# Editing a minibinder against a Paenibacillaceae helix-turn-helix transcriptional regulator

Target sequence: MLGHVLIPENIGSTGSPDALTHAEREVLQLLAKEKTNKEIALELAISQRTVEYHLASINQKLGVKTRIGAIVKGFELGLLF

Starting binder: SSILKALKLLLRINKKILKRVKDPENHERLKRIIDRTTAIITTATTDTTTDDDTTDDDTITDDEAEAYTNPDYIEEQERNVERLDKLIKRRLA

Here is the predicted structure of the unmutated complex.
């Protein structure tokens, strides 16, 4: 533990905001542009269920409960501007 | 601005959730969030139109909307409004 990195990449809960995958970062940016799940799915060429999975993962990684919370955290952490 | 867009999204979502909330205390909390968000947007722009948009809004799913009626989510939304106010005021200062 003390000899390990402070923020292990492999924590599945309240990990570092830098733990967002490329797909999760793309979803987050589209959320901030007021895109619906349907629009996000179309833009990324993925299913709406996959969008929902990414949203849940973003929320978990950022420690928020709502899509607005994810957007707010994104601005605070410098992931959105 | 992107922060202004987030405020407008928060407003639309909370108006959708307000229709689902049956508990009077939580209904009043959501009304306060909506009023506060509207005031922040009005202060941050020269646009004074607050059109009553009754267009179907599918930005969130029905499952999300139902979950957002929970007091824990309403509390997060209260904090989110104030965080966005802080962010937009810093950008405009």
């Amino acid at each position: 533990m003390l000899g390990h990195v402070l923020i292990p990449e492999n924590i599945g809960s309240t990990g570092s905001p830098d733990a967002l995958t490329h797909a999760e970062r793309e979803v987050l940016q589209l959320l901030a542009k007021e895109k619906t799940n349907k629009e996000i799915a179309l833009e990324l060429a993925i299913s709406q269920r996959t969008v929902e999975y990414h949203l849940a993962s973003i929320n978990q990684k950022l420690g928020v409960k709502t899509r607005i919370g994810a957007i707010v955290k994104g601005f605070e952490l410098g992931l959105l501007f | 601005s992107s922060i202004l867009k987030a405020l407008k999204l928060l407003l639309r979502i909370n108006k959708k959730i307000l229709k689902r909330v049956k508990d009077p205390e939580n209904h009043e909390r959501l009304k306060r969030i909506i009023d506060r968000t509207t005031a922040i947007i009005t202060t941050a722009t020269t646009d004074t139109t607050t059109d009553d948009d009754t267009t179907d809004d599918d930005t969130i799913t029905d499952d999300e909307a139902e979950a957002y009626t929970n007091p824990d989510y309403i509390e997060e939304q209260e904090r989110n409004v104030e965080r966005l106010d802080k962010l937009i005021k810093r950008r405009l200062a």

All structures here were predicted, and every binding outcome was computed from them rather than measured.

## Helix 1 and the contacts around target R67

The first step combined L10→G in binder helix 1 with E64→L in helix 3, and predicted affinity fell sharply. L10 had packed against target I68, and E64 had formed a salt bridge with target R67. The edited binder could not be placed reliably on the target. Glycine tends to destabilize helices and leucine cannot pair with a charge, so either edit may have contributed. The starting design remained the template, the best design so far.

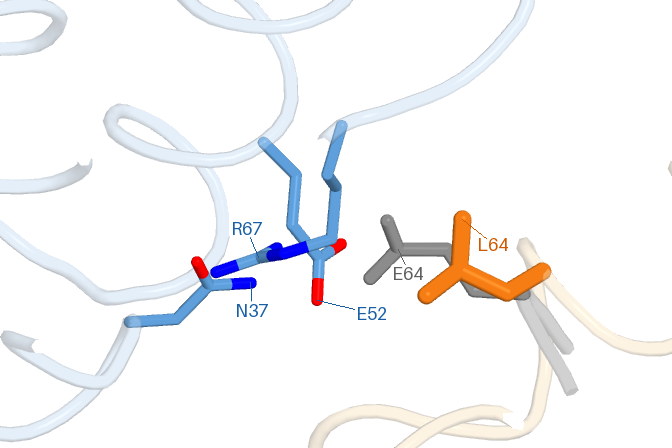
E64→L near target N37, E52 and R67, with the old side chain gray, the new one orange and target residues blue. Here and below, any dashes link polar atoms that lie close in one sampled model; some don't hold up in repeat predictions, and the text doesn't count them.

With S2→A in helix 1 and T59→I in a loop, the ranking hardly moved. Alanine still touched target F75 but lost serine's hydrogen bond to the target F81 backbone. Position 59 kept its hydrogen bond to target R67, which used the binder's backbone. Binder D72 also lost its salt bridge to target K65. Neither edit was kept.

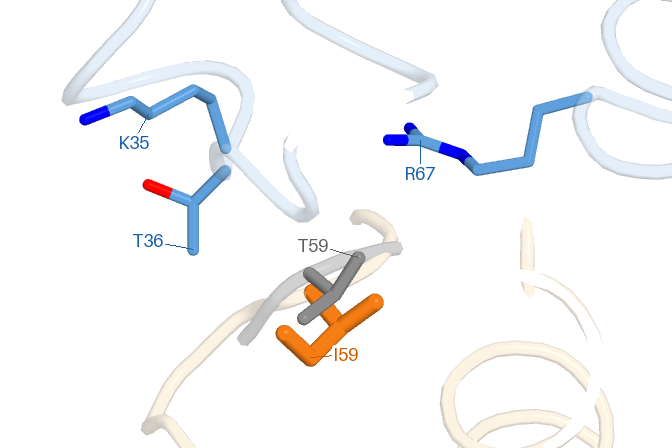
T59→I beside target K35, T36 and R67.

K5→R, alone in helix 1, increased predicted affinity and entered the template. Both side chains lay against target E34, and binder N80 actually lost a hydrogen bond to target T66, so the contacts did not explain the gain. Arginine's broad, charged tip may simply suit an acidic neighbor.

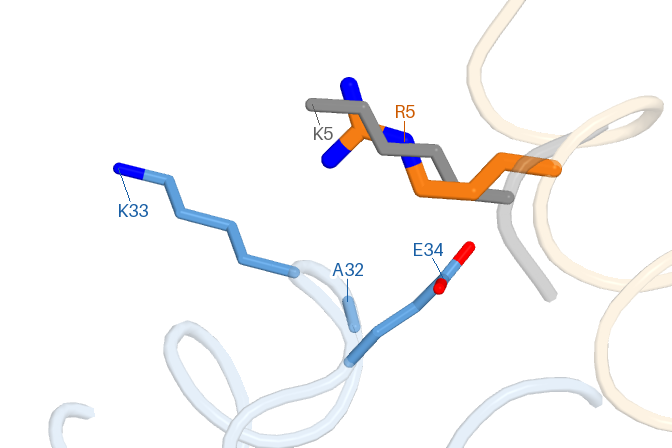
K5→R beside target A32, K33 and E34.

## Helices 1 and 4 along the hydrophobic patch

R83→W and L87→M, both in helix 4, ranked worse and were dropped. R83 had rested on target V72 and paired with target E76, despite sitting near the positive target K73. Tryptophan covered target V72, F75 and E76 but gave up the salt bridge, while methionine lost leucine's hold on the latter two. These losses apparently outweighed the added aromatic packing and a new hydrogen bond from binder Q77 to target T66.

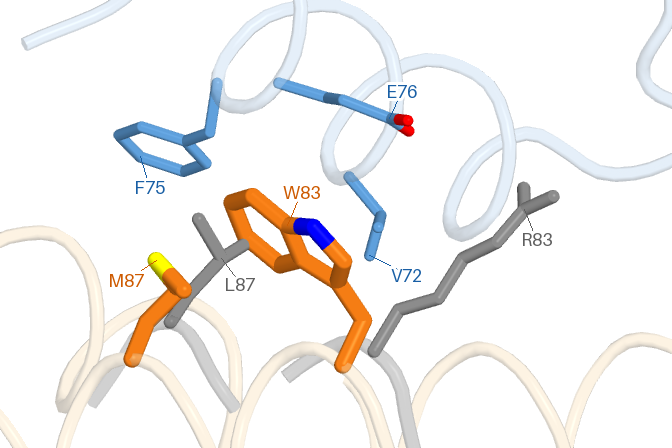
R83→W and L87→M with target V72, F75 and E76.

The next step, L10→A in helix 1 with D63→A in helix 3, ranked better, and both edits joined the template. The smaller A10 still reached target I68, and position 63 had no lasting target contact before or after. Elsewhere, binder R5 gained a salt bridge to target E34, and binder Q77 packed against and hydrogen-bonded to target T66. Alanine favors helices and may have let the binder settle more closely, though neither edit could be credited alone.

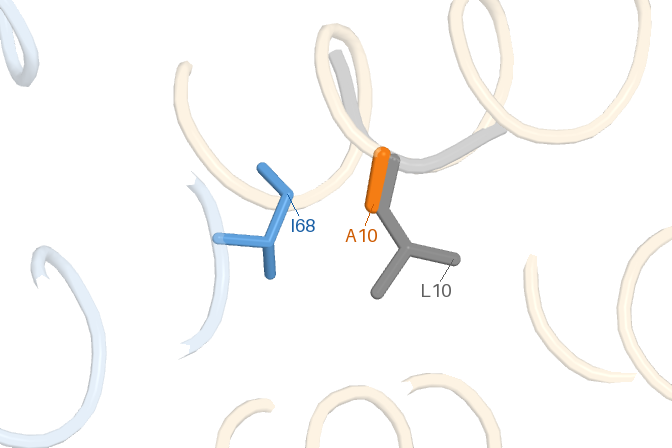
L10→A next to target I68.

Pairing L9→F in helix 1 with Y73→Q in helix 4 caused a large decrease in predicted affinity. Phenylalanine kept leucine's contacts with target E34 and I68 and added R67 and I71. Glutamine stayed on target K65 but lost tyrosine's contact with T66. The rigid ring at position 9 may have fitted poorly despite its reach, or the ring at 73 may have been missed. The template stood.

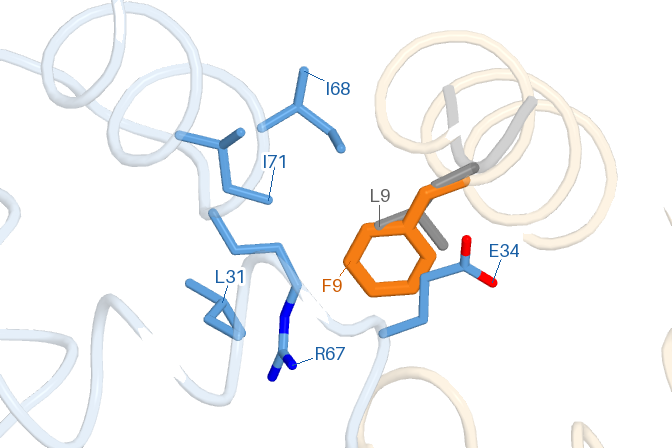
L9→F among target L31, E34, R67, I68 and I71.

## Helix 3 and the flanking contacts

Y68→D in helix 3, together with L87→N, ranked far worse and was discarded. The binder's tyrosine had packed on target T66 and hydrogen-bonded to the target R67 backbone. Aspartate did neither, although binder E66 picked up both roles. N87 exchanged packing on target F75 and E76 for a hydrogen bond to the latter. Binder R5, L9 and I60 also lost interactions, suggesting a wider shift in the interface.

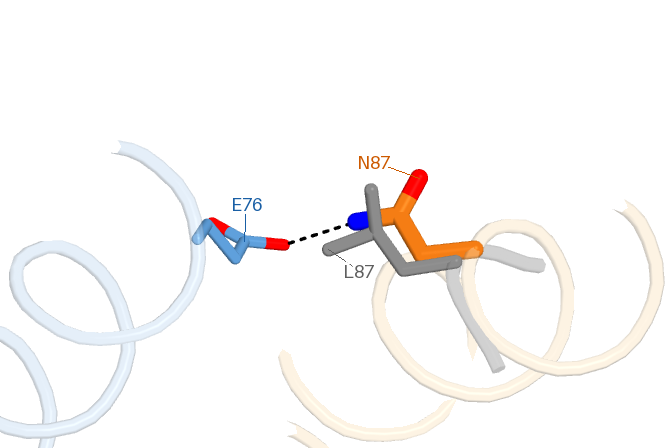
L87→N near target E76, with the old binder laid onto the new pose.

Predicted affinity also dropped steeply for A6→P in helix 1 with Y68→R, leaving the template unchanged. Proline pressed on target I71 and F75, which alanine had only grazed, but it tends to distort helices. Arginine, like aspartate, made none of the tyrosine's contacts, and binder I60 and E64 both let go of target R67. Although neither Y68 edit was tested alone, the two steps suggested that its ring helps organize this region.

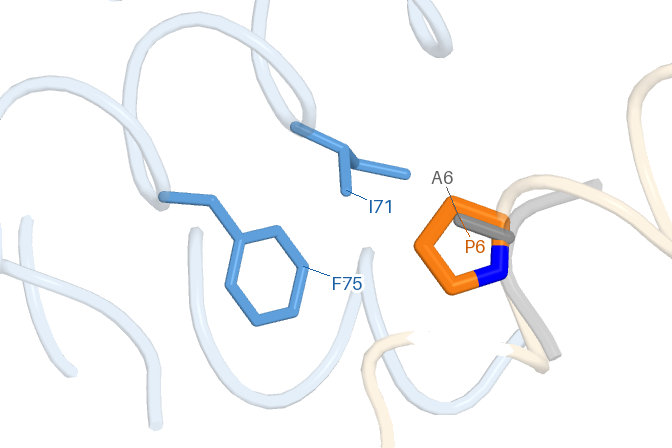
A6→P beside target I71 and F75.

The single edit L9→M left predicted affinity essentially unchanged and was not adopted. Methionine preserved the packing on target E34 and I68 and also reached I71. A flexible hydrophobic chain thus seemed acceptable here, but the extra contact brought no evident benefit.

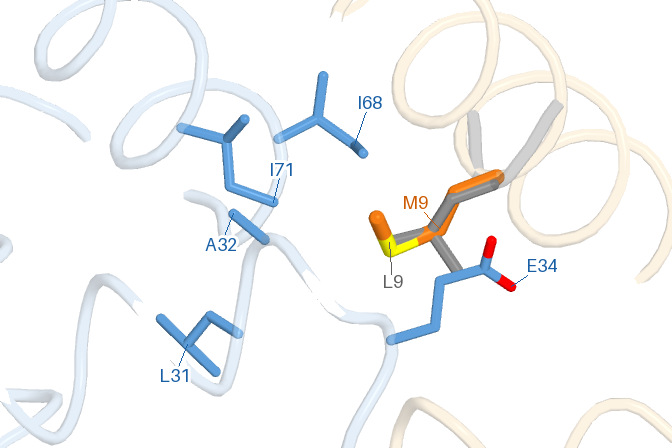
L9→M among target L31, A32, E34, I68 and I71.

## The binder loop and the target's V64–R67 segment

A step combining N26→T in helix 2 with I60→T in the loop ranked worse and was set aside. Position 26 stayed clear of the target. I60 had packed against target R67, and the smaller, more polar threonine did not, although binder I13 now touched that arginine. Binder R5's salt bridge and Q77's contacts with target T66 also disappeared. The lost isoleucine packing was the likelier cause.

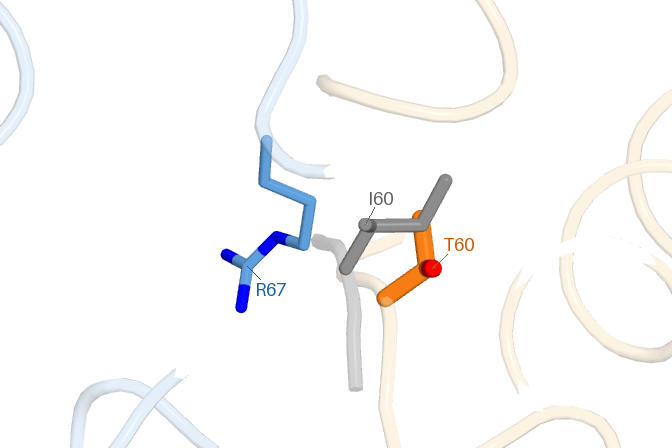
I60→T near target R67.

R12→E in helix 1 and E76→Y in helix 4 greatly decreased predicted affinity, and neither was retained. Reversing the charge at position 12 removed a salt bridge with target E34 and probably introduced repulsion. Binder E76 had hydrogen-bonded to the backbone of target K65 and T66, and to the T66 side chain. Tyrosine packed more broadly, reaching target G69, but kept only the bond to K65. A compact carboxylate seemed better suited to this polar loop.

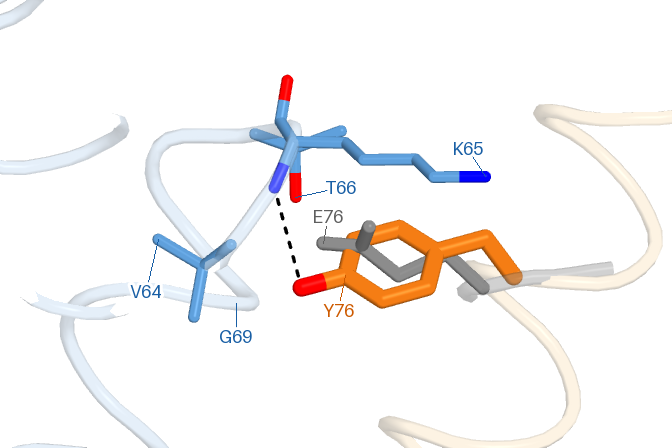
Binder E76→Y against target V64, K65, T66 and G69.

T59→I returned, now with N70→Q in another loop, and the pair ranked better, becoming the new template. I59 only brushed target E34, T36 and R67, without the former backbone hydrogen bond, and position 70 made no stable target contact in either form. Binder D72 gained packing on target K65, while binder Y73 lost it on T66. These changes offered no clear explanation, and T59→I had brought no gain in its earlier pairing.

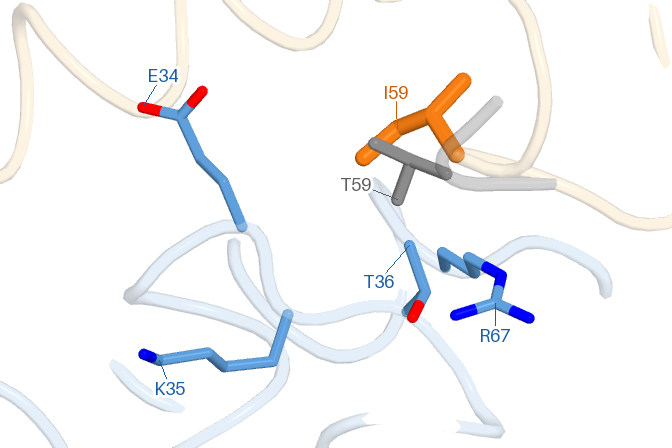
T59→I near target E34, K35, T36 and R67.

## Where helices 1 and 4 meet target I68

Predicted affinity decreased with A10→N in helix 1 and N80→L in helix 4, so the template was kept. N10 still touched target I68, but set a polar amide against a hydrophobic side chain. L80 preserved the packing on target I68 and V72 but could not hydrogen-bond to T66. Binder Y68 also lost its bond to the target R67 backbone. Either mismatch could have been responsible.

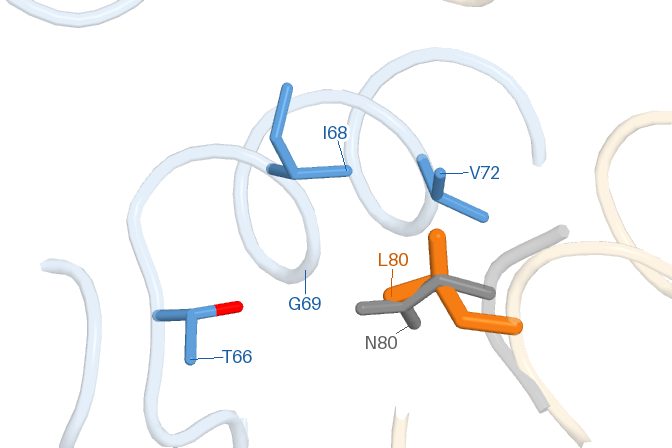
N80→L among target T66, I68, G69 and V72.

On its own, N80→R ranked far worse and was rejected. Arginine kept the hydrogen bond to target T66 and the packing on I68 and V72, and it added G69. However, binder D72 lost its packing and salt bridge with target K65, and binder R5 lost packing on target E34. The long, positive side chain probably crowded a site already near target K65 and R67.

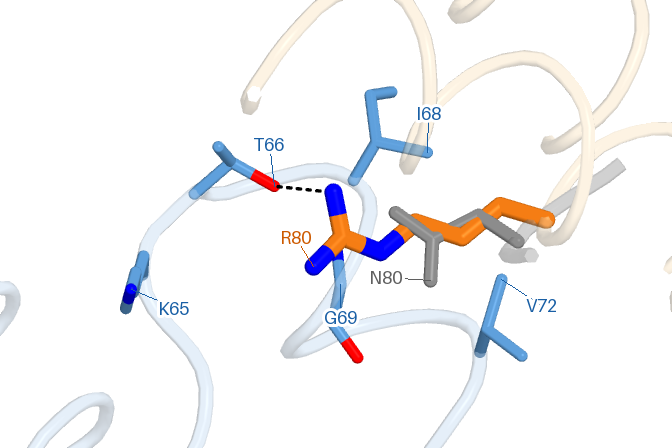
N80→R among target K65, T66, I68, G69 and V72.

## The edges of the interface

Two helix 1 edits, S2→R and I13→W, lowered predicted affinity substantially and were not carried forward. R2 lay against target F75 and F81 but lacked serine's backbone hydrogen bond, a loss tolerated earlier with alanine. W13 extended from target I68 onto R67, while binder I60 lost its packing there and binder E64 gained some. Added bulk was a plausible cause, with tryptophan perhaps displacing the loop.

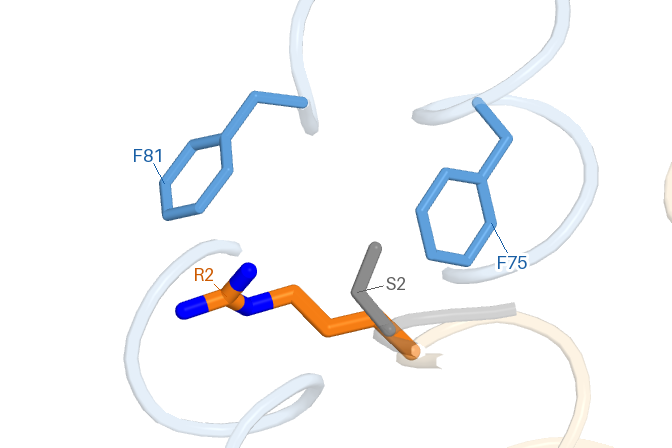
S2→R beside target F75 and F81.

The neighboring loop edits I60→N and T61→H ranked far below the template, which stayed in place. N60 left target R67 to pack on N37 and hydrogen-bond to the backbone of target N37 and K38. Position 61 went from grazing target N37 to grazing R67. As with threonine, a polar residue at position 60 gave up the arginine packing, and the new bonds apparently did not compensate.

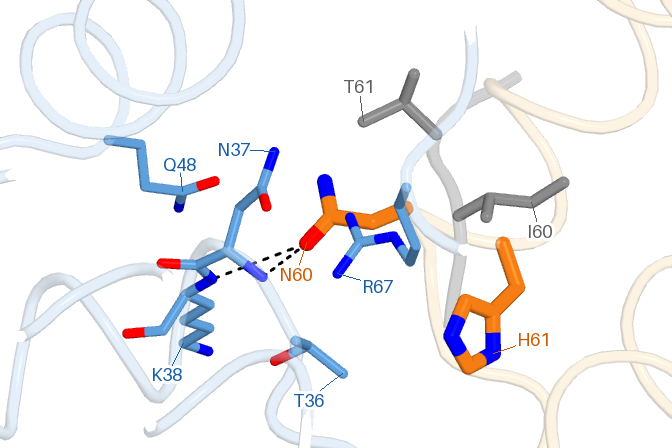
I60→N and T61→H with target T36, N37, K38, Q48 and R67.

L11→Y in helix 1, combined with Y73→Q, decreased predicted affinity and was not kept. Position 11 did not engage the target either way. Q73 still lay on target K65, but binder D72 no longer packed there. Both steps containing Y73→Q ranked worse, hinting that the ring is useful, though it was never changed alone.

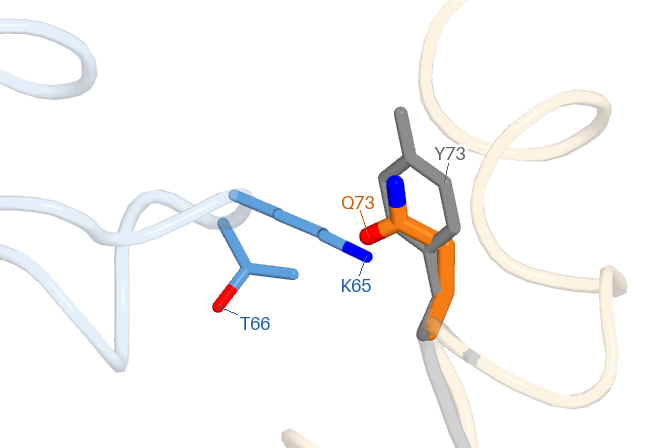
Y73→Q beside target K65 and T66.

## What this target wants from a binder

The best design carried K5→R, L10→A, T59→I, D63→A and N70→Q. It ranked far better than the start, with a confidently predicted interface.

Final binder: SSILRALKLALRINKKILKRVKDPENHERLKRIIDRTTAIITTATTDTTTDDDTTDDDIITDAEAEAYTQPDYIEEQERNVERLDKLIKRRLA

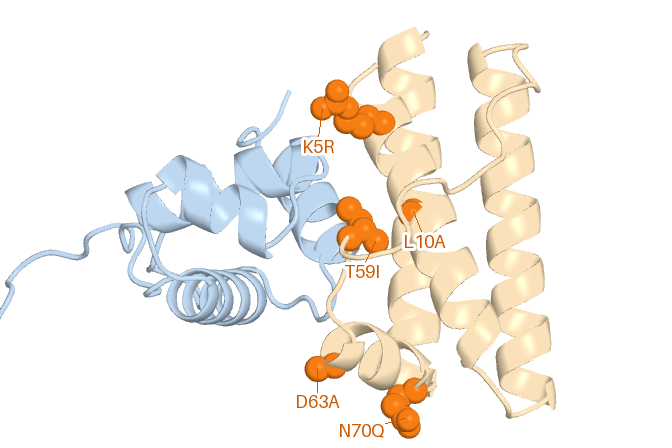
The final complex, with the target pale blue, the binder pale orange and side chains that differ from the start as orange spheres.

The predictions favored modest hydrophobic side chains over target I68, V72 and F75, supplied by binder I3, L9, A10, I13, L84 and L87. Methionine served equally well at position 9. Around that patch they favored complementary charges: binder R5 and R12 for target E34, binder E64 for target R67, binder D72 for target K65, and binder R83 for target E76. Of the retained edits, only K5→R was shown to help by itself.

Along the target's V64–R67 segment, the models preferred compact hydrogen-bonding groups at binder E76, Q77 and N80, tyrosines at binder positions 68 and 73, and isoleucine at 60. Arginine at position 80 was the clearest thing to avoid. Evidence from paired edits also argued against glycine or proline in helix 1, large rings at positions 9 and 13, polar residues at 60, and giving up salt bridges or hydrogen bonds for broader packing.